# Antibody Fv variants against a LuxR family transcriptional regulator from Chitinophagaceae

Target, LuxR family transcriptional regulator: MQTTATNRIETSLSSLSPREVEILYWIAEGKGSKEIAATLHLSVHTVQKHTKNIYRKLDVHNKIEALNKTKWLIASLYRNRN
Starting antibody, heavy and light variable domains: VH: DVQLQESGPSLVKPSQTLSLTCSVTGDSITSDSWSWIRKFPGNRLEYMGYVTEGGSIYYNPSLKSRISITRDTSKNQYYLDLNSVTTEDTATYYCANSSDGYWGQGTLVTVSA VL: DIVLTQSPATLSVTPGNSVSLSCRASQSIGKALHWYQQKSHESPRLLIKYQVFFQSGIPSRFSGSGSGTDFTLSINSVETEDFGMYFCQQLYNYHSTFGGGTKLEIK

Co-folded model of the target and the binder:
């Protein structure tokens, strides 16, 4: 049964923009900002800006907290419909 | 809705510079990254390079000595210059954005004496 | 250069049947692969980004699978509008490359 904290996290994840979800996906793949910039063809500055926005929207302070809060979302992307 | 349109000459002589313009409408050129891709006869695609939203540029290593990508944010355009062309540079040239994968219509450039 | 090898070069199918298109990378690229469709006299159309992000308006009969070096684009119950060229593109690093394409044609 989901808790109140779990519901707030799920609501926050729904507020991520498509680009933010893509960046979070690559963070979960273990890429740093330079690697993400290379893959998405963005500047490193813009990737870092999006990462800060992701942390703000998820109410977390770092990558490890962000990944812990979003593990099930990211896993669902890996198992997306075939 | 982002729209891209290539423009430039359709015929270029060997040893000259091929110069193309991509005109972007529906979004600012500073909000995305923008690439040049070409398709040779026989359906082979080659990624030529891109310019990021911040103005950083990447070139395909095989073209690095002859390629230049620039942009003009006030005109909302970006450009391809390919120096010292040969008949092997005959291709359809496309501009494209990174985030949504929209491509222009493409423009056929023939390099012929 | 990371080489992408698409097979088969041509695939003939009767509408209603299912097909799978292969893209193989010369080294592991994780899931950094895009799929495009290009019909005659049209520009390429992005179908799937990074094997997981479907573009708006792409029918649910399209799916992508694979990671590392072996990738598949599957089309369940092919429709007449699906015929054309299919290309894969890798974005593992700054130097992006394309596969040679698979032509999907009516049998």
């Amino acid at each position: 049964m989901q808790t109140t904290a779990t519901n707030r996290i799920e609501t926050s994840l729904s507020s991520l923009s498509p680009r933010e979800v893509e960046i979070l996906y690559w963070i979960a793949e273990g890429k740093g900002s330079k690697e993400i910039a290379a893959t998405l063809h963005l500047s490193v500055h813009t990737v870092q800006k999006h990462t800060k926005n992701i942390y703000r929207k998820l109410d977390v302070h770092n990558k490890i907290e962000a990944l812990n809060k979003t593990k099930w979302l990211i896993a669902s992307l890996y198992r997306n419909r075939n | 809705d982002v729209q891209l349109q290539e423009s430039g000459p359709s015929l270029v002589k060997p040893s000259q510079t091929l110069s193309l313009t991509c005109s972007v409408t529906g979004d600012s050129i500073t909000s995305d990254s923008w690439s040049w891709i070409r398709k040779f006869p026989g359906n082979r695609l080659e990624y030529m390079g891109y310019v990021t939203e911040g103005g950083s540029i990447y070139y395909n290593p095989s073209l690095k000595s002859r390629i230049s990508i620039t942009r003009d944010t006030s005109k909302n355009q970006y450009y391809l210059d390919l120096n010292s062309v040969t008949t092997e540079d005959t291709a359809t040239y496309y501009c494209a954005n990174s985030s949504d994968g929209y491509w222009g219509q493409g423009t056929l450039v023939t390099v012929s004496a | 250069d990371i080489v992408l090898t698409q097979s088969p070069a041509t695939l003939s199918v009767t509408p209603g049947n299912s097909v799978s298109l292969s893209c193989r990378a010369s080294q592991s690229i994780g899931k950094a692969l895009h799929w495009y469709q290009q019909k005659s006299h049209e520009s390429p159309r992005l179908l799937i980004k990074y094997q997981v992000f479907f573009q708006s308006g792409i029918p649910s009969r399209f799916s992508g699978s694979g990671s590392g070096t072996d990738f598949t684009l599957s089309i369940n119950s092919v429709e007449t509008e699906d015929f054309g060229m299919y290309f894969c593109q890798q974005l593992y690093n700054y130097h992006s490359t394309f596969g040679g394409g698979t032509k999907l044609e009516i049998k």

The structures and the changes in binding given here were predicted by computation, not measured. Prefixes H: and L: mark the binder's heavy and light chains, each numbered sequentially; residues without a prefix belong to the target.

## Step 1: H:threonine 52 to tyrosine, L:tyrosine 50 to glutamine, L:phenylalanine 53 to tyrosine, L:tyrosine 94 to tryptophan

H:Thr52, in CDR-H2, rested against Leu42. In CDR-L2, L:Tyr50 lay against Trp26, Thr39 and Leu40 and hydrogen-bonded to the Thr39 backbone, while L:Phe53 contacted Val21, Glu22, Tyr25 and Leu77. L:Tyr94, in CDR-L3, covered Ala38.

The predicted affinity of the variant, set against the parent, came out far behind, and the parent was kept. The model gave no dependable placement for the new side chains. Losing the aromatic ring at L:50 may have contributed, but the four mutations cannot be separated.

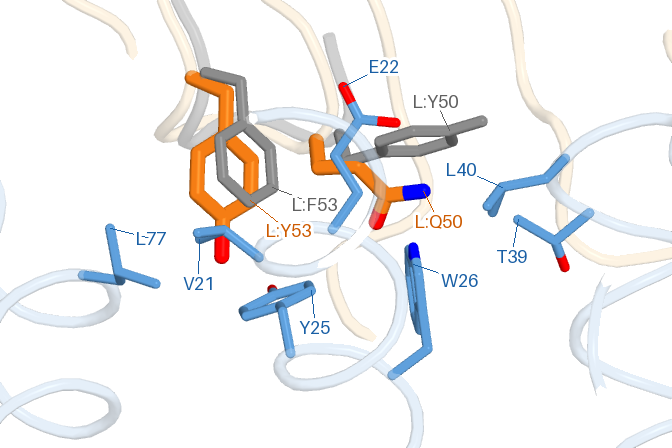
L:phenylalanine 53 to tyrosine and L:tyrosine 50 to glutamine, laid onto the earlier design's pose, near Val21, Glu22, Tyr25 and Trp26 (old side chains gray, new ones orange, target residues blue). Here and below, any dashes link polar atoms that lie close in one sampled model; some don't hold up in repeat predictions, and the text doesn't count them.

## Step 2: H:serine 33 to threonine, H:serine 98 to aspartate, L:tyrosine 92 to serine, L:tyrosine 94 to arginine

H:Ser33, in CDR-H1, touched His41 and hydrogen-bonded to its backbone. H:Ser98, in CDR-H3, only grazed Leu40 and His41. In CDR-L3, L:Tyr92 made slight contact with Lys31 and Thr39, and L:Tyr94 covered Ala38.

Following these mutations, binding to the target was predicted to be reduced, so the parent stood. No reliable pose was available. The arginine probably suited its site poorly, since it set a charge beside the small, nonpolar Ala38.

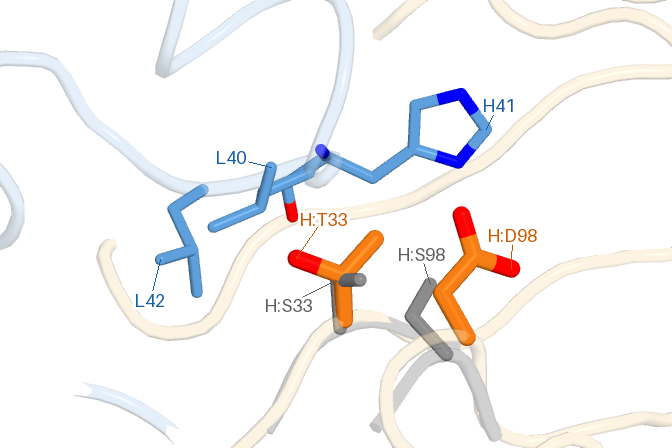
H:serine 33 to threonine and H:serine 98 to aspartate, laid onto the earlier design's pose, near Leu40, His41 and Leu42.

## Step 3: H:serine 98 to asparagine, L:lysine 31 to tyrosine

H:Ser98 still had only marginal contact with Leu40 and His41. L:Lys31, in CDR-L1, lay at the edge of Tyr25, Trp26 and Tyr78.

According to the prediction, the variant bound the target worse than the parent, which was retained. The new side chains could not be placed with confidence, and the contacts offer no explanation.

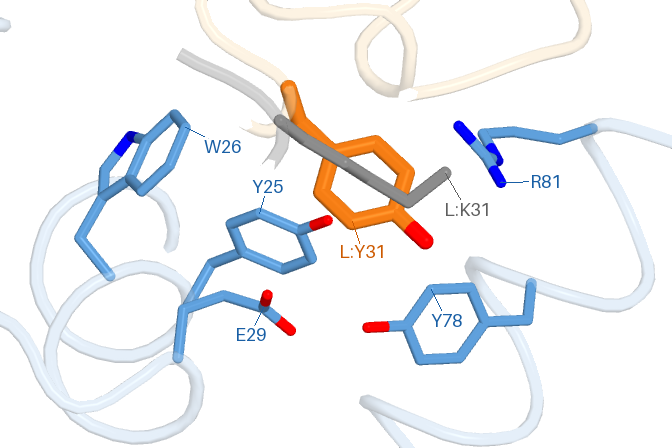
L:lysine 31 to tyrosine, near Tyr25, Trp26, Glu29, Tyr78 and Arg81.

## Step 4: L:alanine 32 to isoleucine, L:leucine 91 to serine

L:Ala32, in CDR-L1, fitted against Trp26. L:Leu91, in CDR-L3, hydrogen-bonded to Thr39 through its own backbone and set its side chain against His41.

This binder was predicted to bind the target less tightly, and the parent was unchanged. The variant's interface was not resolved reliably. Serine, smaller than leucine, may have given up contact with His41.

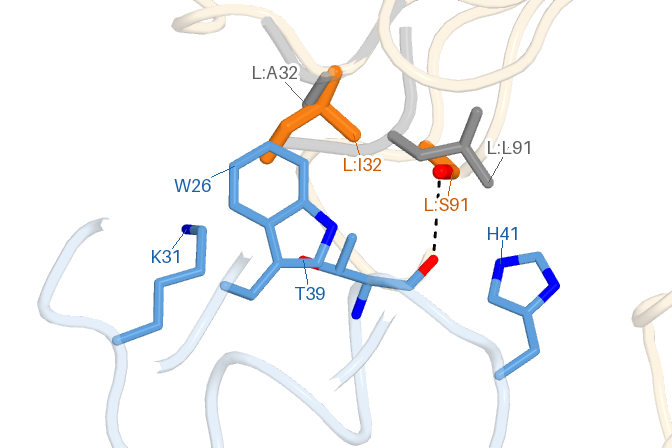
L:leucine 91 to serine and L:alanine 32 to isoleucine, near Trp26, Lys31, Thr39 and His41.

## Step 5: H:glutamate 53 to glutamine, L:glutamine 51 to leucine, L:phenylalanine 54 to serine, L:leucine 91 to histidine

H:Glu53, in CDR-H2, lay against Leu42 and Thr46 and hydrogen-bonded to the side chains of Ser43 and Thr46 and to the Ser43 backbone. In CDR-L2, L:Gln51 had no steady contact and L:Phe54 only brushed Asn80 and Arg81. L:Leu91 kept the contacts described in step 4.

The predicted affinity of the variant, set against the parent, came out behind; the parent was kept. Its new contacts remained uncertain. Glutamine is close to glutamate in size but uncharged, which may have weakened the polar contacts with Ser43 and Thr46.

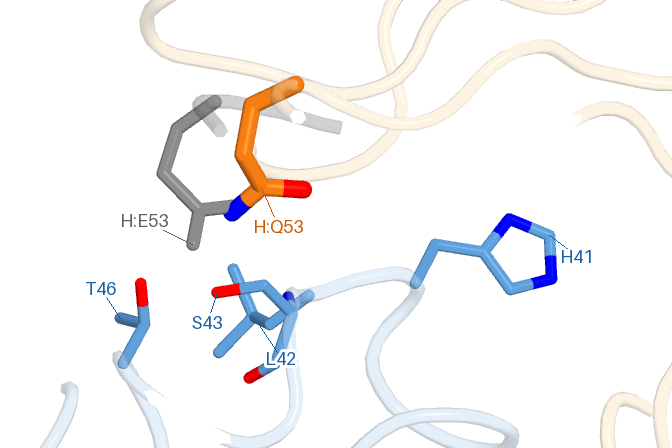
H:glutamate 53 to glutamine, near His41, Leu42, Ser43 and Thr46.

## Step 6: L:phenylalanine 53 to isoleucine, L:tyrosine 94 to lysine

L:Phe53 spread over Val21, Glu22, Tyr25 and Leu77, and L:Tyr94 covered Ala38.

Following the two mutations, binding was predicted to be reduced, and the parent remained in place. No trustworthy pose was obtained. As with arginine in step 2, lysine brought a charge to nonpolar Ala38, a possible cause that was not isolated.

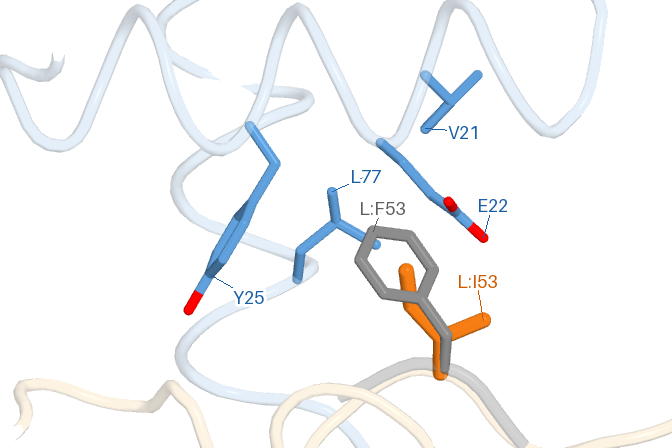
L:phenylalanine 53 to isoleucine, laid onto the earlier design's pose, near Val21, Glu22, Tyr25 and Leu77.

## Step 7: L:lysine 31 to arginine, L:phenylalanine 53 to leucine, L:leucine 91 to arginine, L:histidine 95 to serine

L:Lys31 had only peripheral contacts, L:Phe53 covered its four target residues, and L:Leu91 met His41 and bonded to Thr39 through its backbone. L:His95, in CDR-L3, touched nothing steadily.

According to the prediction, the variant bound the target far better than the parent, and it became the new parent. L:Arg31 lay against Tyr25 and Tyr78, with a backbone hydrogen bond to Tyr25. L:Leu53 kept only Val21. L:Arg91 hydrogen-bonded to His41 and to the Leu40 backbone, while L:Ser95 remained without contact. The pose shifted, bringing hydrogen bonds from H:Ser98 to Arg19 and from L:Tyr50 to Glu22, while L:Tyr50 left Thr39. The added polar contacts may explain the gain, though no single mutation can be credited.

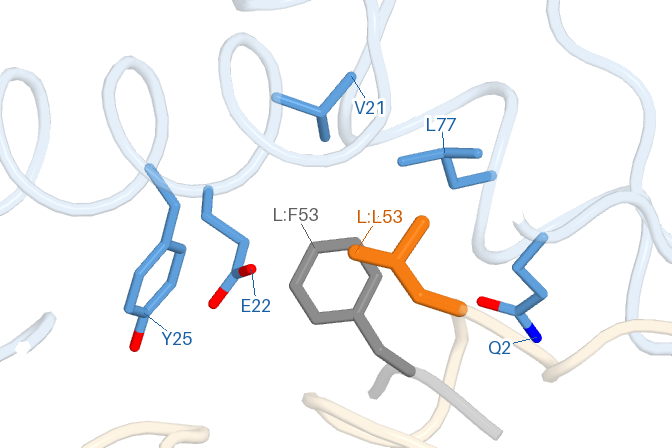
L:phenylalanine 53 to leucine, near Gln2, Val21, Glu22, Tyr25 and Leu77.

## Step 8: H:threonine 52 to glutamine, L:arginine 31 to lysine, L:arginine 91 to leucine, L:tyrosine 92 to leucine

H:Thr52 now touched Leu42 and Ser43. L:Arg31 and L:Arg91 held the contacts gained in step 7. L:Tyr92 lay against Trp26, with backbone hydrogen bonds to Lys31 and Thr39.

This binder was predicted to bind the target far less tightly, so the parent was kept. H:Gln52 reached His41, Leu42 and the Leu42 backbone, and L:Lys31 formed a salt bridge with Glu29. However, L:Leu91 only skimmed Thr39, L:Leu92 had no steady contact, and the pose shifted. Losing the polar contacts of L:Arg91 and the aromatic contact of L:Tyr92 probably outweighed the new ones.

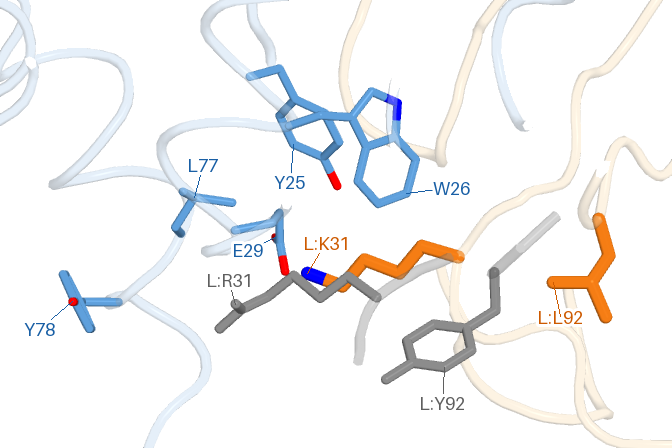
L:arginine 31 to lysine and L:tyrosine 92 to leucine, near Tyr25, Trp26, Glu29, Leu77 and Tyr78.

## Step 9: H:serine 99 to tryptophan, L:phenylalanine 54 to serine

H:Ser99, in CDR-H3, just reached Arg19, and L:Phe54 lay against Arg81.

The predicted affinity of the variant, set against the parent, came out behind, leaving the parent in place. H:Trp99 covered Arg19, Glu22, Leu40 and Leu42 and hydrogen-bonded to Glu22, whereas L:Ser54 touched nothing. The pose moved: H:Asp32 gained a salt bridge with Arg19, but H:Ser98 lost its hydrogen bond there. The larger contact area did not explain the result; the shift may have carried a cost.

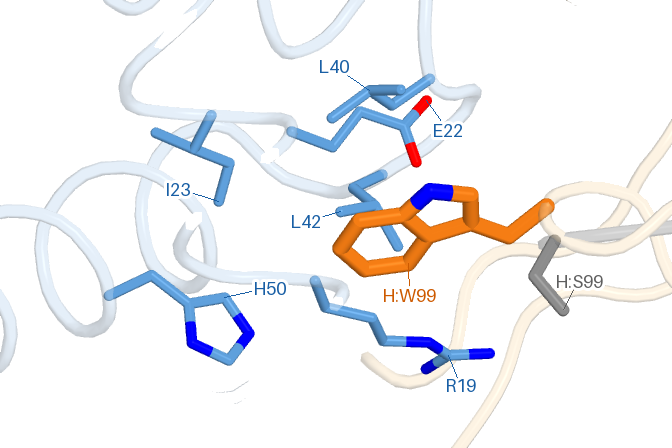
H:serine 99 to tryptophan, near Arg19, Glu22, Ile23, Leu40, Leu42 and His50.

## Step 10: L:arginine 31 to phenylalanine, L:leucine 53 to glutamine, L:glutamine 55 to histidine, L:arginine 91 to threonine

L:Arg31 lay against Tyr25 and Tyr78, L:Leu53 against Val21, and L:Arg91 against His41, with hydrogen bonds to His41 and the Leu40 backbone. L:Gln55, in CDR-L2, had no steady contact.

Following these mutations, binding was predicted to be greatly reduced, and the parent stood. No dependable contacts were available for the variant. Polar glutamine was probably a poor match for nonpolar Val21, but it was one change among four.

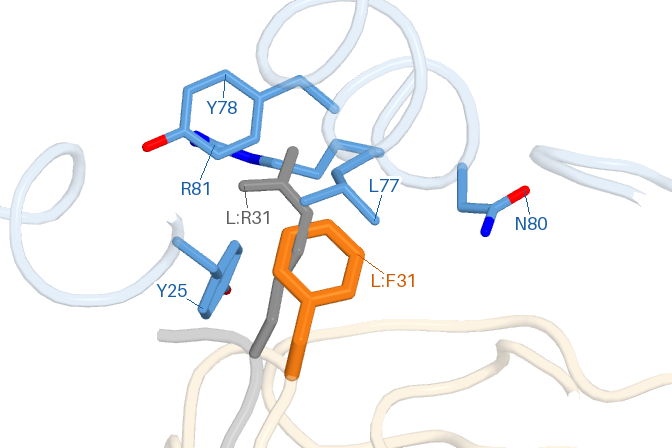
L:arginine 31 to phenylalanine, near Tyr25, Leu77, Tyr78, Asn80 and Arg81.

## Step 11: L:tyrosine 50 to glutamate, L:valine 52 to isoleucine

L:Tyr50 lay against Glu22, Tyr25 and Trp26 and hydrogen-bonded to Glu22 and Trp26. L:Val52, also in CDR-L2, met Leu77 and Tyr78.

According to the prediction, the variant bound the target far worse than the parent, which was retained. The new pose was unreliable. Glutamate at L:50 would have put a negative charge near Glu22, a likely source of repulsion.

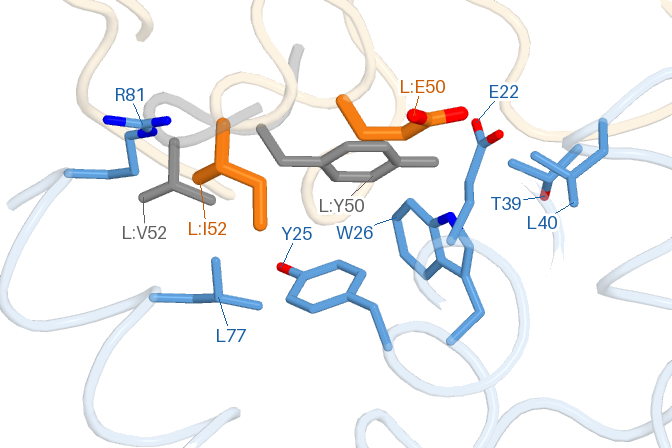
L:tyrosine 50 to glutamate and L:valine 52 to isoleucine, near Glu22, Tyr25, Trp26 and Leu77.

## Step 12: H:glutamate 53 to aspartate, L:tyrosine 94 to threonine

H:Glu53 touched Leu42 and Thr46 and hydrogen-bonded to Thr46 and the Ser43 backbone. L:Tyr94 covered Ala38 and made a backbone hydrogen bond to His41.

This binder was predicted to bind the target more tightly, and it became the new parent. H:Asp53 hydrogen-bonded to Ser43, its backbone and Thr46. L:Thr94 kept the backbone bond to His41 but gave up Ala38. Aspartate retained the negative charge on a shorter side chain, which may have suited this polar site.

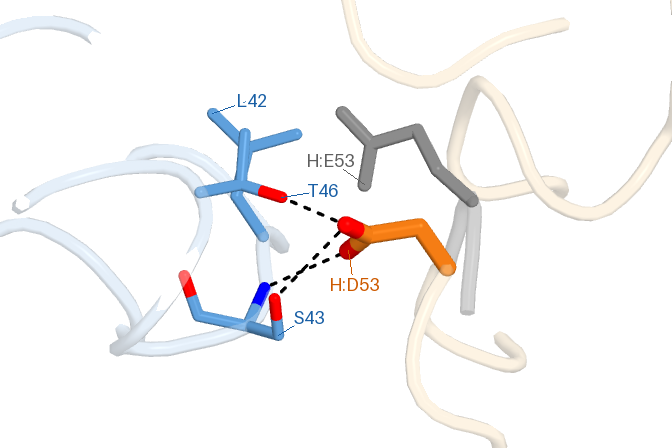
H:glutamate 53 to aspartate, near Leu42, Ser43 and Thr46.

## Step 13: L:arginine 31 to serine, L:phenylalanine 54 to leucine

L:Arg31 contacted Tyr25 and Tyr78, bonded to Tyr25 through its backbone, and sat close to the like-charged Arg81. L:Phe54 had no steady contact.

The predicted affinity of the variant, set against the parent, came out behind, and the parent was kept. L:Ser31 preserved the backbone bond and added side-chain hydrogen bonds to Tyr25 and Arg81, but lost Tyr78. L:Leu54 still touched nothing. Serine was probably too small to serve both tyrosines.

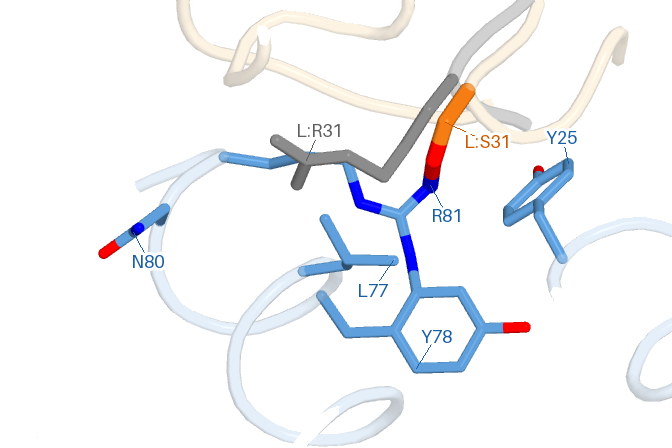
L:arginine 31 to serine, near Tyr25, Leu77, Tyr78, Asn80 and Arg81.

## Step 14: H:serine 33 to arginine, L:tyrosine 50 to isoleucine, L:leucine 53 to methionine, L:tyrosine 92 to methionine

H:Ser33 hydrogen-bonded to the His41 backbone. L:Tyr50 held Glu22, Tyr25 and Trp26, L:Leu53 met Val21, and L:Tyr92 lay against Trp26 with a backbone bond to Lys31.

Following these mutations, binding was predicted to be greatly reduced, so the parent remained. The variant's contacts were not settled. Isoleucine at L:50 could not replace tyrosine's side-chain hydrogen bonds, one plausible cause among several.

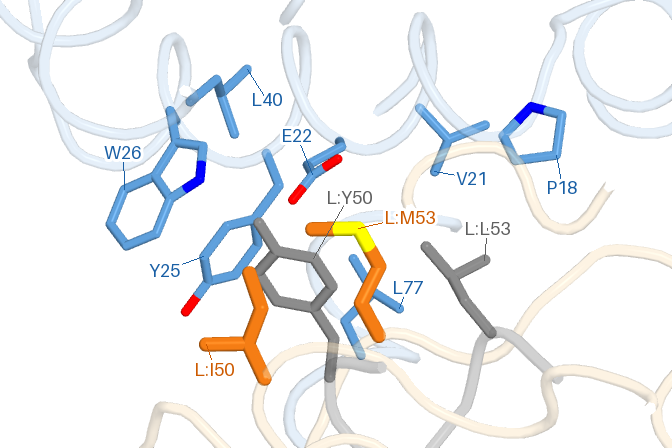
L:tyrosine 50 to isoleucine and L:leucine 53 to methionine, near Val21, Glu22, Tyr25, Trp26 and Leu77.

## Step 15: L:leucine 53 to phenylalanine, L:threonine 94 to serine

L:Leu53 contacted Val21, and L:Thr94 made its backbone hydrogen bond to His41.

According to the prediction, the variant bound the target far worse than the parent, which was kept. L:Phe53 again covered Val21, Glu22, Tyr25 and Leu77, but L:Ser94 only skirted Ala38 and His41. The pose shifted, costing the hydrogen bonds from H:Asp53 to the Ser43 side chain, from H:Ser98 to Arg19, and from the L:Arg31 backbone to Tyr25. The bulkier ring may not have been compatible with the parent's pose.

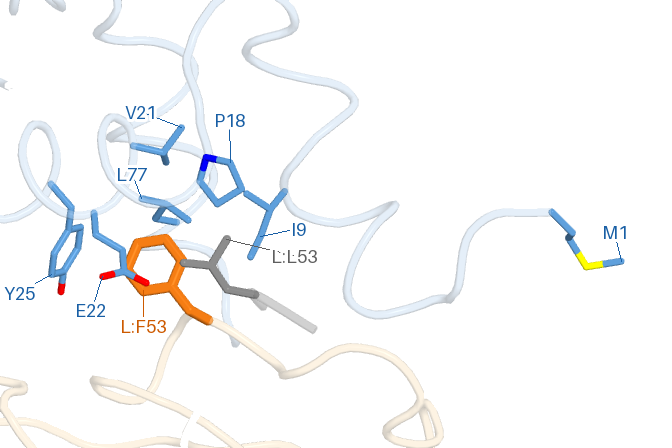
L:leucine 53 to phenylalanine, near Val21, Glu22, Tyr25 and Leu77.

## Step 16: L:leucine 53 to glutamine, L:phenylalanine 54 to asparagine

L:Leu53 again met Val21, while L:Phe54 had no steady contact.

This binder was predicted to bind the target less tightly, and the parent was unchanged. L:Gln53 turned to Tyr78 instead of Val21, and L:Asn54 touched nothing. L:Arg31 lost Tyr78 and L:Val52 lost Leu77. Replacing a nonpolar side chain with a polar one probably disfavored the Val21 contact.

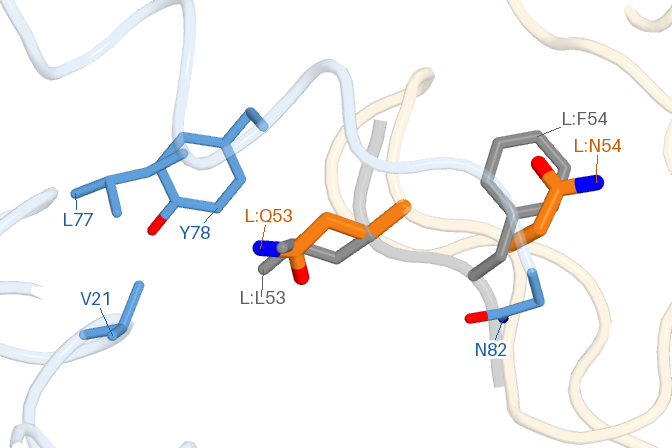
L:leucine 53 to glutamine and L:phenylalanine 54 to asparagine, with the old binder laid onto the new pose, near Val21, Leu77, Tyr78 and Asn82.

## Step 17: H:tyrosine 50 to glutamate, H:serine 99 to tryptophan, L:serine 56 to asparagine, L:threonine 94 to leucine

H:Tyr50, in CDR-H2, lay against His41, and H:Ser99 barely met Arg19. L:Ser56, in CDR-L2, had no contact, and L:Thr94 held His41 through its backbone.

The predicted affinity of the variant, set against the parent, came out behind; the parent was retained. H:Glu50 hydrogen-bonded to His41, H:Trp99 covered Arg19, Ile23 and Leu42, and L:Leu94 reached Ala38 but lost the backbone bond. L:Asn56 stayed free. H:Ser98 lost Arg19, and L:Arg91 lost the Leu40 backbone and its close contact with His41. Those polar losses may have outweighed the added nonpolar contact.

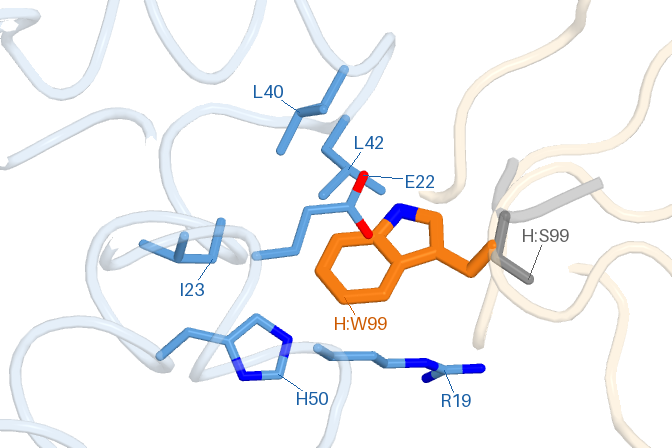
H:serine 99 to tryptophan, near Arg19, Glu22, Ile23, Leu40, Leu42 and His50.

## Step 18: L:glycine 30 to proline, L:arginine 31 to histidine

L:Gly30, in CDR-L1, scarcely met Tyr25. L:Arg31 contacted Tyr25 and Tyr78, with Arg81 close by.

Following the two mutations, binding to the target was predicted to be enhanced, and the variant became the new parent. L:Pro30 lay against Glu29. L:His31 kept both tyrosines and the backbone bond to Tyr25, and added a side-chain hydrogen bond to Tyr25. The L:Tyr50 backbone also bonded to Tyr78. Histidine may have eased repulsion from Arg81 while keeping enough size to reach both tyrosines.

## Final design

The step 18 variant was the best design overall, with predicted binding far stronger than that of the starting antibody.

Final antibody, heavy and light variable domains: VH: DVQLQESGPSLVKPSQTLSLTCSVTGDSITSDSWSWIRKFPGNRLEYMGYVTDGGSIYYNPSLKSRISITRDTSKNQYYLDLNSVTTEDTATYYCANSSDGYWGQGTLVTVSA VL: DIVLTQSPATLSVTPGNSVSLSCRASQSIPHALHWYQQKSHESPRLLIKYQVLFQSGIPSRFSGSGSGTDFTLSINSVETEDFGMYFCQQRYNTSSTFGGGTKLEIK

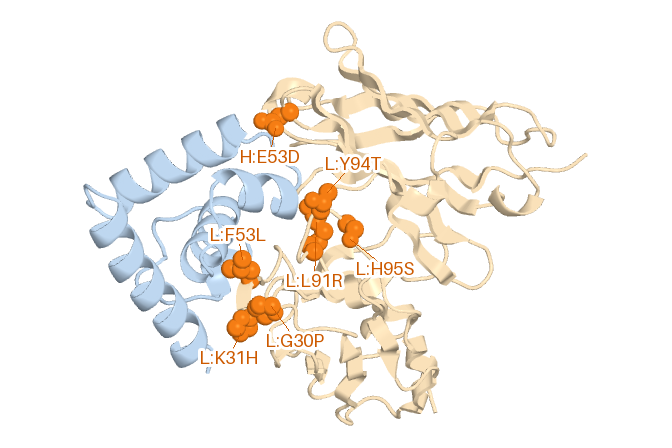
The whole final complex, with the target pale blue, the binder pale orange, and the side chains that differ from the start shown as orange spheres.

## What this target wants from a binder

The predictions favored a light chain that grips the helical residues Glu22, Tyr25 and Trp26, and a heavy chain that holds the loop from His41 to Ser43. Most mutations were tested in groups, so these lessons describe trends rather than isolated effects.

L:50 called for tyrosine, which combined aromatic contact with hydrogen bonds to Glu22 and Trp26; glutamine, glutamate and isoleucine all appeared in much weaker variants. L:53 favored leucine against Val21 once the pose had shifted. Glutamine fell behind twice there, and a return to phenylalanine came with a large loss. L:31 favored a side chain able to reach both Tyr25 and Tyr78: arginine served, and histidine appeared in the better design.

L:91 favored arginine, which bonded to His41 and the Leu40 backbone. L:92 favored tyrosine against Trp26. L:94 favored threonine, whose backbone held His41; arginine, lysine, tryptophan, serine and leucine all came in weaker variants.

On the heavy chain, position 53 favored a short, negatively charged side chain near Ser43 and Thr46. Small serines at 33 and 98 were best left alone, as every variant that replaced them was predicted to be weaker. Tryptophan at H:99 is best avoided: it added contacts both times it was tried, yet both variants fell behind. A larger contact area was therefore no guarantee of better predicted binding when the established polar contacts were lost.